Mutating an antibody Fv against a cytochrome c domain-containing protein

The target, a cytochrome c domain-containing protein, has this sequence: MSGFATLCGRLAGAGVLAGLLLSSGPAGADAVALGRQVFLEQAEPRCGACHTLADAGTTGQVGPVLDELKPDAGRVKAAVQNGIGVMPAFEDLTPEQVEAVSAYVAAVAGKAR

The starting binder, an antibody Fv, has these heavy and light chains: VH: QVQLKQSDAELVKPGASVKISCKASGYTSINFFMHWVKQKPEQGLDWIGYIFFESGKTKYNEKFKDKVTLTADKSSSTASMHLNSLTSEDSAVYFCKRAEYRGDYWGQGTTLTVSS VL: DILMTQSHKFMSTSVGDRVSITCKASQDVLDNLAWYQQKPGRSPKVLIYSASTRYTGVPDRFTGSGSGTDFTLTISNVQSEDLTDYFCQQSYKGRMTFGVGTKLELK

A model of the two together, with the target as the first chain:
Amino acid sequence: MSGFATLCGRLAGAGVLAGLLLSSGPAGADAVALGRQVFLEQAEPRCGACHTLADAGTTGQVGPVLDELKPDAGRVKAAVQNGIGVMPAFEDLTPEQVEAVSAYVAAVAGKAR
Amino acid sequence: QVQLKQSDAELVKPGASVKISCKASGYTSINFFMHWVKQKPEQGLDWIGYIFFESGKTKYNEKFKDKVTLTADKSSSTASMHLNSLTSEDSAVYFCKRAEYRGDYWGQGTTLTVSS
Amino acid sequence: DILMTQSHKFMSTSVGDRVSITCKASQDVLDNLAWYQQKPGRSPKVLIYSASTRYTGVPDRFTGSGSGTDFTLTISNVQSEDLTDYFCQQSYKGRMTFGVGTKLELK
Repeated sequence: MSGFATLCGRLAGAGVLAGLLLSSGPAGADAVALGRQVFLEQAEPRCGACHTLADAGTTGQVGPVLDELKPDAGRVKAAVQNGIGVMPAFEDLTPEQVEAVSAYVAAVAGKAR
Repeated sequence: QVQLKQSDAELVKPGASVKISCKASGYTSINFFMHWVKQKPEQGLDWIGYIFFESGKTKYNEKFKDKVTLTADKSSSTASMHLNSLTSEDSAVYFCKRAEYRGDYWGQGTTLTVSS
Repeated sequence: DILMTQSHKFMSTSVGDRVSITCKASQDVLDNLAWYQQKPGRSPKVLIYSASTRYTGVPDRFTGSGSGTDFTLTISNVQSEDLTDYFCQQSYKGRMTFGVGTKLELK
């Protein structure tokens, strides 16, 4: 999610963004936006069909309420890749989609205090 | 209250096909997984696969993917398992089950007997 | 396939006892392990999921423990209705396999 780095090589414009590697960039915002899109639309079945997550506006009750569980990104990633309990593994998601949805859920579940 | 009612026992000949149905009642959402499980005496349980009722997305145990087709009919709240090219090895009790975080629901089982 | 081994097909116990049923996976399944009870002629009933979490309505005398490859279902204060079959199920990466079961019998 963070980290980019390099990203930054075709950053255009001004190319000479030397030292900007320390800054929050569009990549972070893009990853969160992608993660929300994966949660709502790209995963099949859609994550919100089974999970309640207030940030996404979903009320699914097949799985646990994510705002109460407050999983970290590693826990979300493990569940998505390996399955857990009644939740199957989502083998059709790309690694990029898995990282994005994991970061999204971890960032928004239960909201910061 | 969620209940799963399966179709009656079947006696069929080798080479035939059969459809085992599982009607769900007592719920307001179609967003659930329906799993199918085969049980033979003394051999334990085999997971066949699942169907997500809302979308029809399936996943099969590789062992069964050429034997079984899973379908769901939202209008009748019925999931079905079609078994083709039956042999005596298909004789078993077949269960549908719906698993959720707050509950686990099983059909009563359907006995399939394949006999010449 | 991940092989699930329950080393005892039969175990003898008495009402009021504490008994432990074991299940071993042929490879690491993390905590993707469930325990089921099945009475003769009936469908299975889940007791434990995620290795140690009781399903709603399951009495607290049923306790699951373990992770990785070695798992245990413990029944404290065994009741007469507990004298039936128990099996484990792994679901790592969405592919399920089951132990063949352990029958709990009256001593």

Numbering runs sequentially along each chain. Binder residues are labelled heavy-chain or light-chain, and all others belong to the target. The structures and binding effects here are computed and would take experiments to confirm.

The site is mostly loops. The heavy chain meets Glu44, Pro45 and helical Ala49, the stretch from Val62 to Pro64, and Val86 and Pro88, while its lysines pair with Glu91 and Asp92. The light chain meets Asn82 and Gly83. Each mutant is built on, and compared with, the best design so far, called the reference.

We begin with heavy-chain N31H, Y50W and F52W. The old residues lie against Ala49, graze Pro88 and rest on Pro45, respectively. Compared with the starting design, this mutant shows a predicted gain in affinity and becomes the reference. Heavy-chain His31 keeps Ala49, Trp50 settles on Pro88, and Trp52 spans Pro45, Ala49 and Cys50, while heavy-chain Glu54 gains a salt bridge to Arg46. The broad indole rings probably cover these nonpolar surfaces better, though the mutations share the credit.

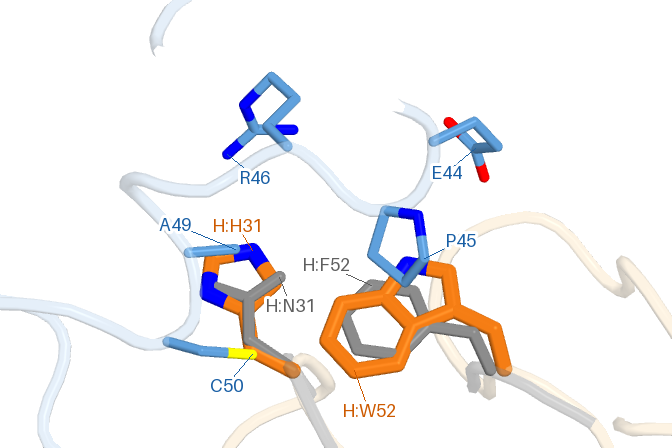
Heavy-chain F52W and N31H near Pro45, Arg46, Ala49 and Cys50, with old side chains gray, new ones orange and target residues blue. These views use one predicted model apiece and draw its polar contacts as dashes; the discussion ignores those that don't recur across predictions.

Next come heavy-chain S55R and Y101S. The serine hydrogen-bonds to Glu44, while the tyrosine lies on Gly63 and Pro64 and makes a backbone-to-backbone hydrogen bond with Val62. With both mutations present, the modelled hold loosens greatly. No reliable pose emerges, so removing the ring is only one possible cause.

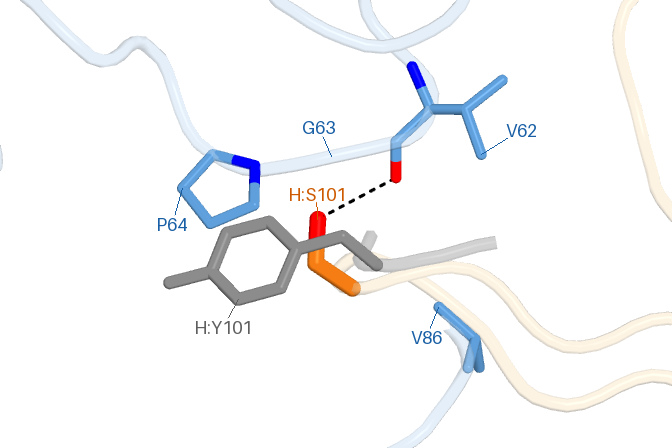
Heavy-chain Y101S beside Val62, Gly63 and Pro64.

Heavy-chain H31Y, F33I and W52F are combined with light-chain Y92L. The old residues touch, in order, Ala49; Pro45 and Pro88; Pro45, Ala49 and Cys50; and Asn82. Binding is expected to fall far below the reference. Heavy-chain Phe52 keeps only Pro45, and heavy-chain Lys57 loses its hydrogen bond to the Glu44 backbone. The other mutated positions keep their partners, which makes the smaller ring a plausible contributor.

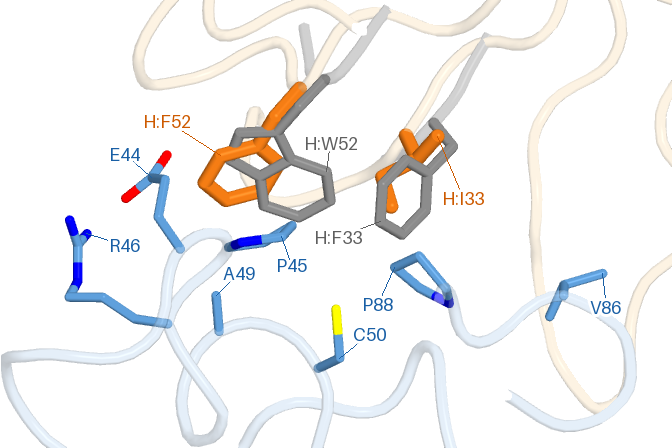
Heavy-chain W52F and F33I near Pro45, Ala49, Cys50 and Pro88.

Another mutant joins heavy-chain F33I and W52Y, at the rings flanking Pro45, to light-chain Y55L and Y92F, whose tyrosines brush Val86 and rest on Asn82. The set is predicted to reduce affinity sharply. Heavy-chain Tyr52 misses Ala49 and Cys50, and light-chain Leu55 has no stable contact. New light-chain contacts with Ile84 and the Gly85 backbone apparently cannot compensate.

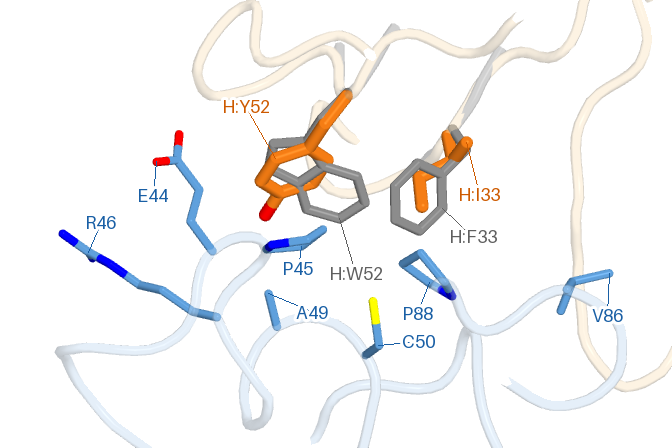
Heavy-chain W52Y and F33I near Pro45, Ala49, Cys50 and Pro88.

Now take heavy-chain E100T and D104E with light-chain S50A and Y92L. In the heavy chain, the glutamate only skims Val62 and Val86, and the aspartate has no steady partner. In the light chain, the serine touches Ile84 and the tyrosine Asn82. The mutant shows a computed gain in affinity, and all four mutations enter the reference. Heavy-chain Thr100 sits against Val62, light-chain Ala50 and Leu92 keep the old partners, and light-chain Lys93 gains a hydrogen bond to the Gln81 backbone. Less polar side chains may suit valine and isoleucine neighbours, while heavy-chain Glu104 still makes no lasting contact.

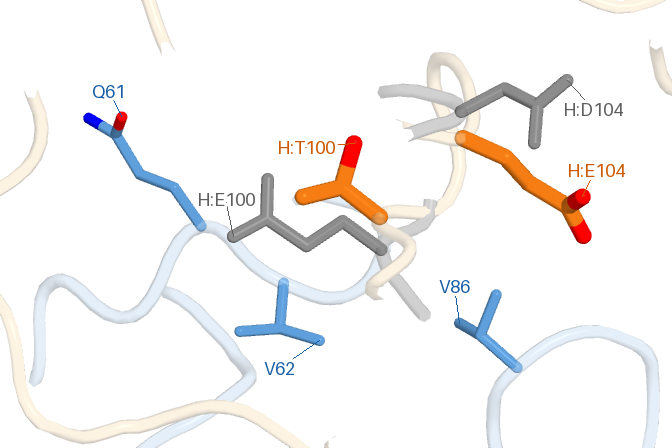
Heavy-chain E100T and D104E, with Gln61, Val62 and Val86.

Heavy-chain S55V and Y101L alter the Glu44 hydrogen-bond partner and the ring on Gly63 and Pro64, while light-chain Y49I changes a framework residue grazing Gly85. With these in place, the predicted grip weakens drastically. The model finds no dependable pose. Valine lacks serine's hydroxyl and leucine lacks a flat face, and either could matter.

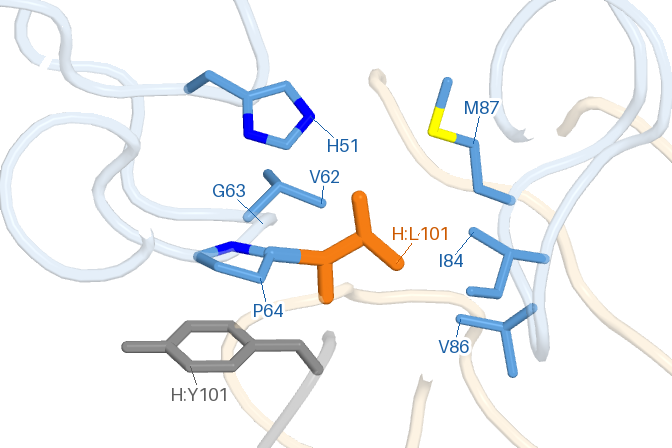
Heavy-chain Y101L near Val62, Gly63 and Pro64.

Heavy-chain A99M replaces an alanine just touching Val62 and Val86, and heavy-chain Y101F removes the hydroxyl from the ring over Pro64. Binding is expected to decrease relative to the reference. The methionine lies against Val86 and the phenylalanine keeps the tyrosine's contacts, so the contacts do not explain the loss.

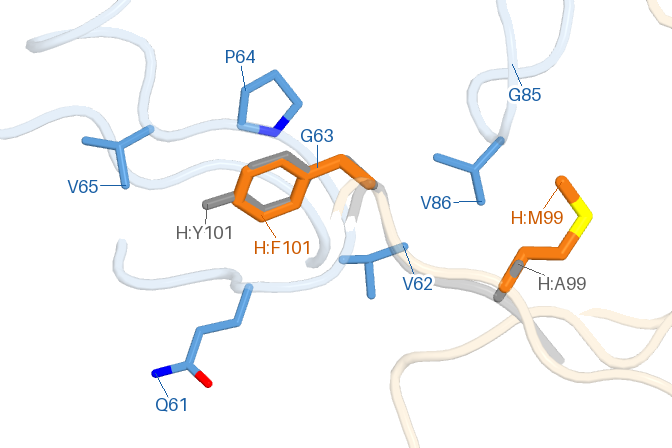
Heavy-chain Y101F and A99M near Val62, Pro64 and Val86.

Heavy-chain W52F returns, changing the ring across Pro45, Ala49 and Cys50, now with light-chain L30I at a residue touching Asn82. The pair is predicted to reduce affinity. The phenylalanine loses Ala49, the isoleucine scarcely reaches Asn82, and light-chain Asn32 loses its hydrogen bond to the Asn82 backbone. Thinner contact in either patch could be responsible.

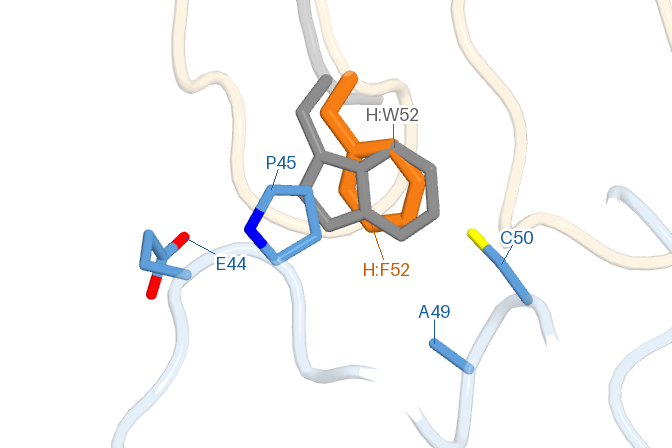
Heavy-chain W52F beside Pro45, Ala49 and Cys50.

Consider heavy-chain F33I and T100D with light-chain A50S. The old residues rest on Pro45 and Pro88, on Val62, and on Ile84, respectively. Against the reference, the mutant shows a large predicted loss of affinity. Both heavy-chain positions keep their partners, but light-chain Ser50 only brushes Ile84. Light-chain Leu30 leaves Asn82 as light-chain Gly94 gains a backbone hydrogen bond to it. Burying a charge against Val62 may be costly, although F33I has also accompanied earlier large losses.

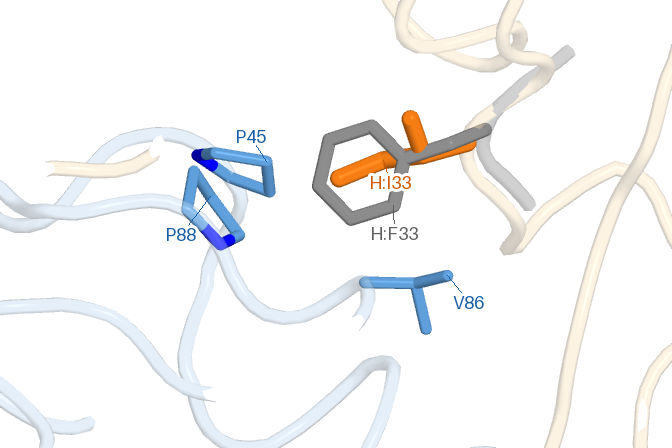
Heavy-chain F33I with Pro45, Val86 and Pro88.

Heavy-chain F33L changes that same ring on Pro45 and Pro88, and heavy-chain G103S changes a residue with no steady target contact. With both present, the modelled hold tightens, and this mutant becomes the reference. The leucine touches only Pro88, the serine finds no partner, and light-chain Leu30 and Asn32 lose contacts with Asn82. These changes do not account for the gain, which might instead reflect loop shape.

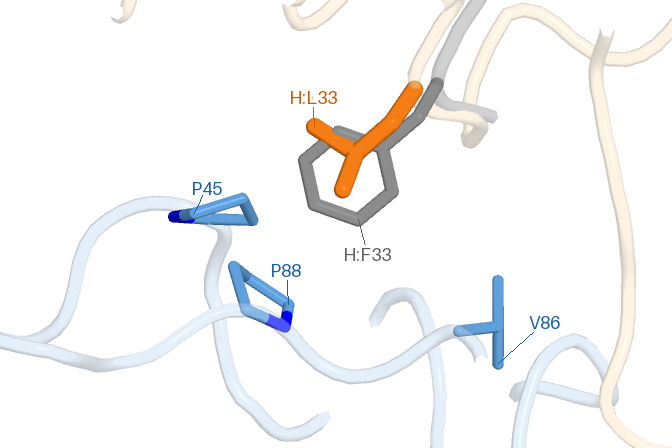
Heavy-chain F33L with Pro45, Val86 and Pro88.

Heavy-chain L33I and W50Y alter residues on Pro88, heavy-chain W52F the ring over Pro45, Ala49 and Cys50, and light-chain G94N a glycine skimming Asn82 and Ala89. Binding is expected to drop steeply. Heavy-chain Phe52 trades Ala49 and Cys50 for Pro88, which heavy-chain Ile33 and Tyr50 still touch. Light-chain Asn94 reaches Pro88 and hydrogen-bonds to the Ala89 backbone, and light-chain contacts with Asn82 return. These additions apparently do not offset the smaller rings or the isoleucine's different branching.

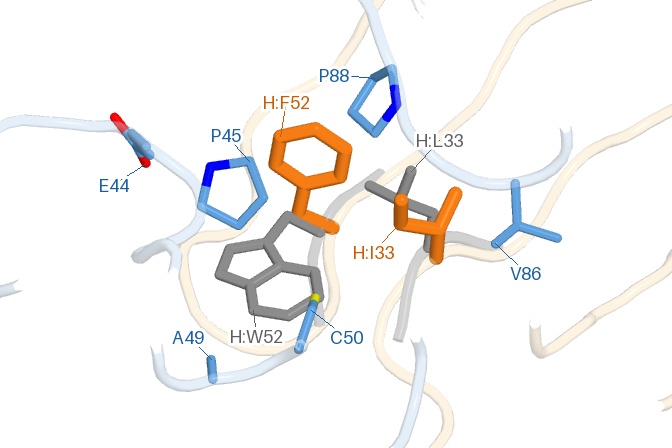
Heavy-chain W52F and L33I near Pro45, Ala49, Cys50 and Pro88.

Heavy-chain S55Y comes with light-chain N32R, Y49F and L92G. The old residues, in order, hydrogen-bond to Glu44, hydrogen-bond to the Gly83 backbone, graze Gly85 and lie against Asn82. The combination is predicted to reduce affinity greatly. No trustworthy pose results, perhaps because bulky side chains replace small hydrogen-bonding ones.

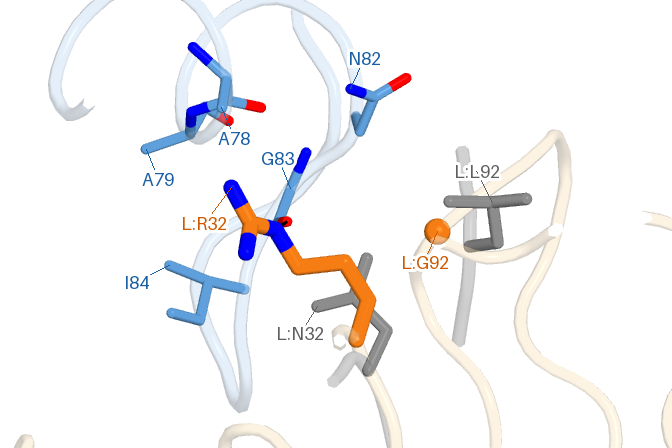
Light-chain N32R and L92G near Asn82, Gly83 and Ile84.

Heavy-chain T100K and Y101F change the neighbours that cover Val62 through Pro64. This mutant shows a large computed loss of affinity. The phenylalanine keeps the tyrosine's contacts, but the lysine barely reaches Gln61 and Val62. A long, charged side chain probably fits Val62 poorly, though the missing hydroxyl may also contribute.

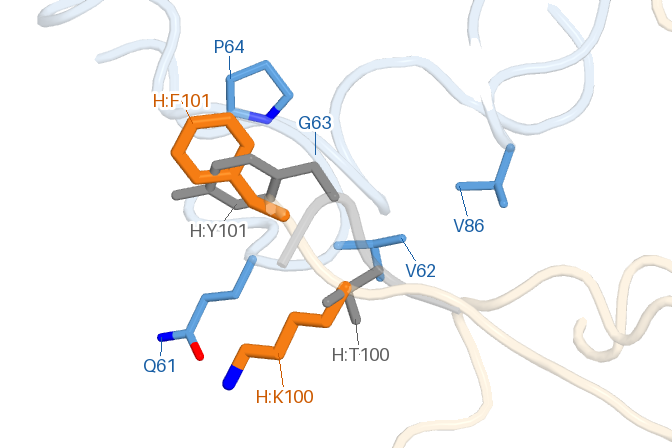
Heavy-chain Y101F and T100K near Gln61, Val62 and Pro64.

Heavy-chain Y101N replaces the ring on Gly63 and Pro64, while light-chain A50G and L92G remove side chains that brush Ile84 and rest on Asn82. With all three present, the predicted hold loosens greatly. The asparagine keeps the tyrosine's partners, light-chain Gly50 has no stable contact, and light-chain Gly92 hardly touches Asn82. Smaller residues likely bury less surface, and glycines may make the loops floppier.

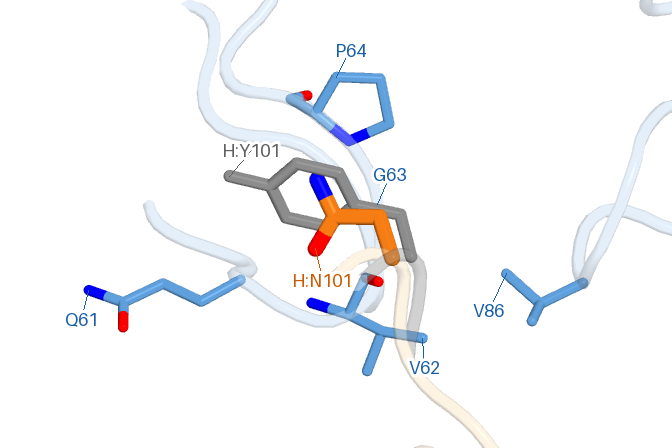
Heavy-chain Y101N beside Val62, Gly63 and Pro64.

Heavy-chain T100I and Y101I, again at the Val62 to Pro64 stretch, join light-chain L30R and S91V. The old light-chain residues both skim Asn82, and the serine also skims Gly85. Binding is expected to decline severely. No convincing pose is found, so any cost of losing the flat ring cannot be separated from the other mutations.

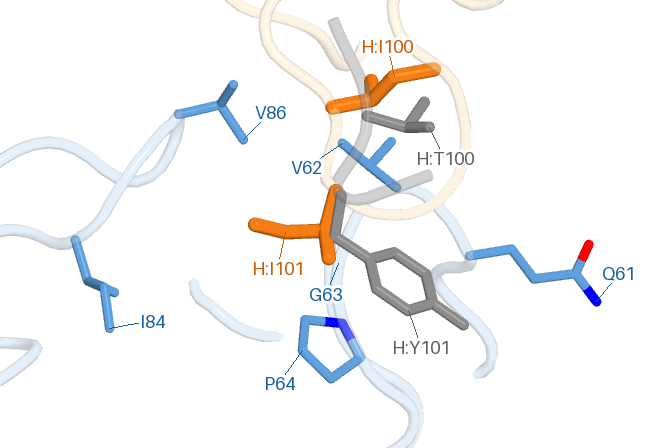
Heavy-chain Y101I and T100I near Val62, Gly63 and Pro64.

Heavy-chain T100R replaces the threonine on Val62, and light-chain Y49F the tyrosine grazing Gly85. The pair is predicted to reduce affinity. The phenylalanine grazes Gly85 as before, while the arginine only brushes Gln61, Val62 and Val86. As with lysine, losing compact packing on Val62 is a likely cause.

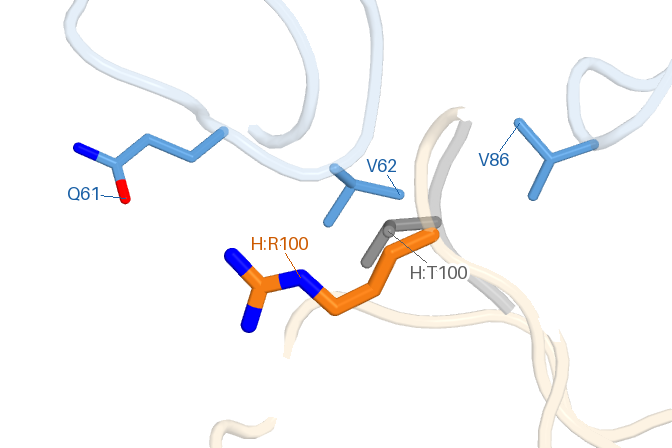
Heavy-chain T100R with Gln61, Val62 and Val86.

Heavy-chain L33D, E54D and Y101H accompany light-chain N32R. The old residues supply, in order, packing on Pro88, the Arg46 salt bridge, the contacts from Val62 to Pro64, and the Gly83 hydrogen bond. The mutant shows a large predicted loss of affinity. It cannot be placed reliably on the target, and a charge beside nonpolar Pro88 is one suspect among several.

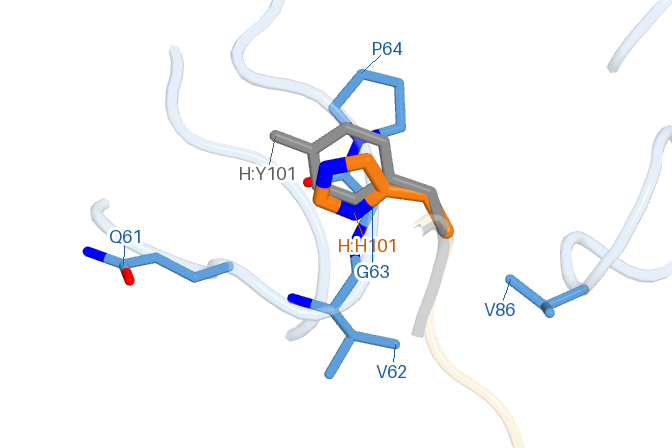
Heavy-chain Y101H near Val62, Gly63 and Pro64.

Heavy-chain A99R, at the alanine on Val86, is combined with light-chain L30R, K93Y and R95M. Of the old light-chain residues, the leucine skims Asn82, the lysine hydrogen-bonds to it, and the arginine pairs with Glu91. With these mutations, the modelled hold loosens greatly. The pose is again uncertain. Methionine cannot form the salt bridge, and arginine may crowd Val86.

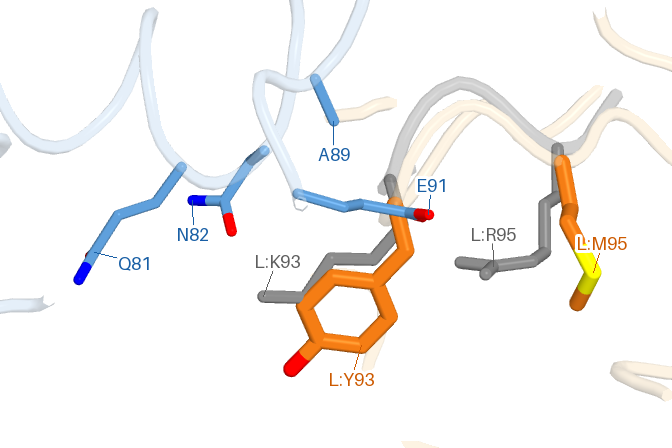
Light-chain K93Y and R95M near Asn82 and Glu91.

The best design overall carries heavy-chain N31H, F33L, Y50W, F52W, E100T, G103S and D104E with light-chain S50A and Y92L. It is predicted to bind far better than the start, with a confidently modelled interface. Its sequences are: VH: QVQLKQSDAELVKPGASVKISCKASGYTSIHFLMHWVKQKPEQGLDWIGWIWFESGKTKYNEKFKDKVTLTADKSSSTASMHLNSLTSEDSAVYFCKRATYRSEYWGQGTTLTVSS VL: DILMTQSHKFMSTSVGDRVSITCKASQDVLDNLAWYQQKPGRSPKVLIYAASTRYTGVPDRFTGSGSGTDFTLTISNVQSEDLTDYFCQQSLKGRMTFGVGTKLELK

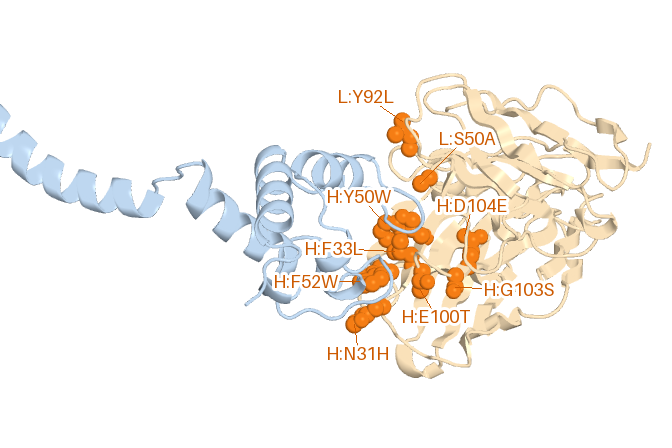
The whole final complex, with the target pale blue, the binder pale orange and side chains that differ from the start as orange spheres.

For this target, the predictions favor broad rings on the prolines and compact, uncharged side chains on the valines, though no mutation was tested alone. In the heavy chain, that means Trp52 across Pro45, Ala49 and Cys50, Trp50 and Leu33 on Pro88, and Tyr101 over Gly63 and Pro64. Thr100 meets Val62, Ala99 meets Val86, and His31 meets Ala49.

Around that packing, the favored design keeps matched polar partners: heavy-chain Glu54 for Arg46, heavy-chain Ser55 for Glu44, heavy-chain Lys57 for Glu44 and Asp92, and heavy-chain Lys59 and light-chain Arg95 for Glu91. Light-chain Leu92 and Lys93 engage Asn82, and light-chain Asn32 hydrogen-bonds to the Gly83 backbone.

The predictions argue against smaller rings at heavy-chain 52, isoleucine at heavy-chain 33, charge at heavy-chain 100, replacement of heavy-chain Tyr101, and glycine at light-chain 92. Every mutant introducing one of these is predicted to bind more weakly than its reference.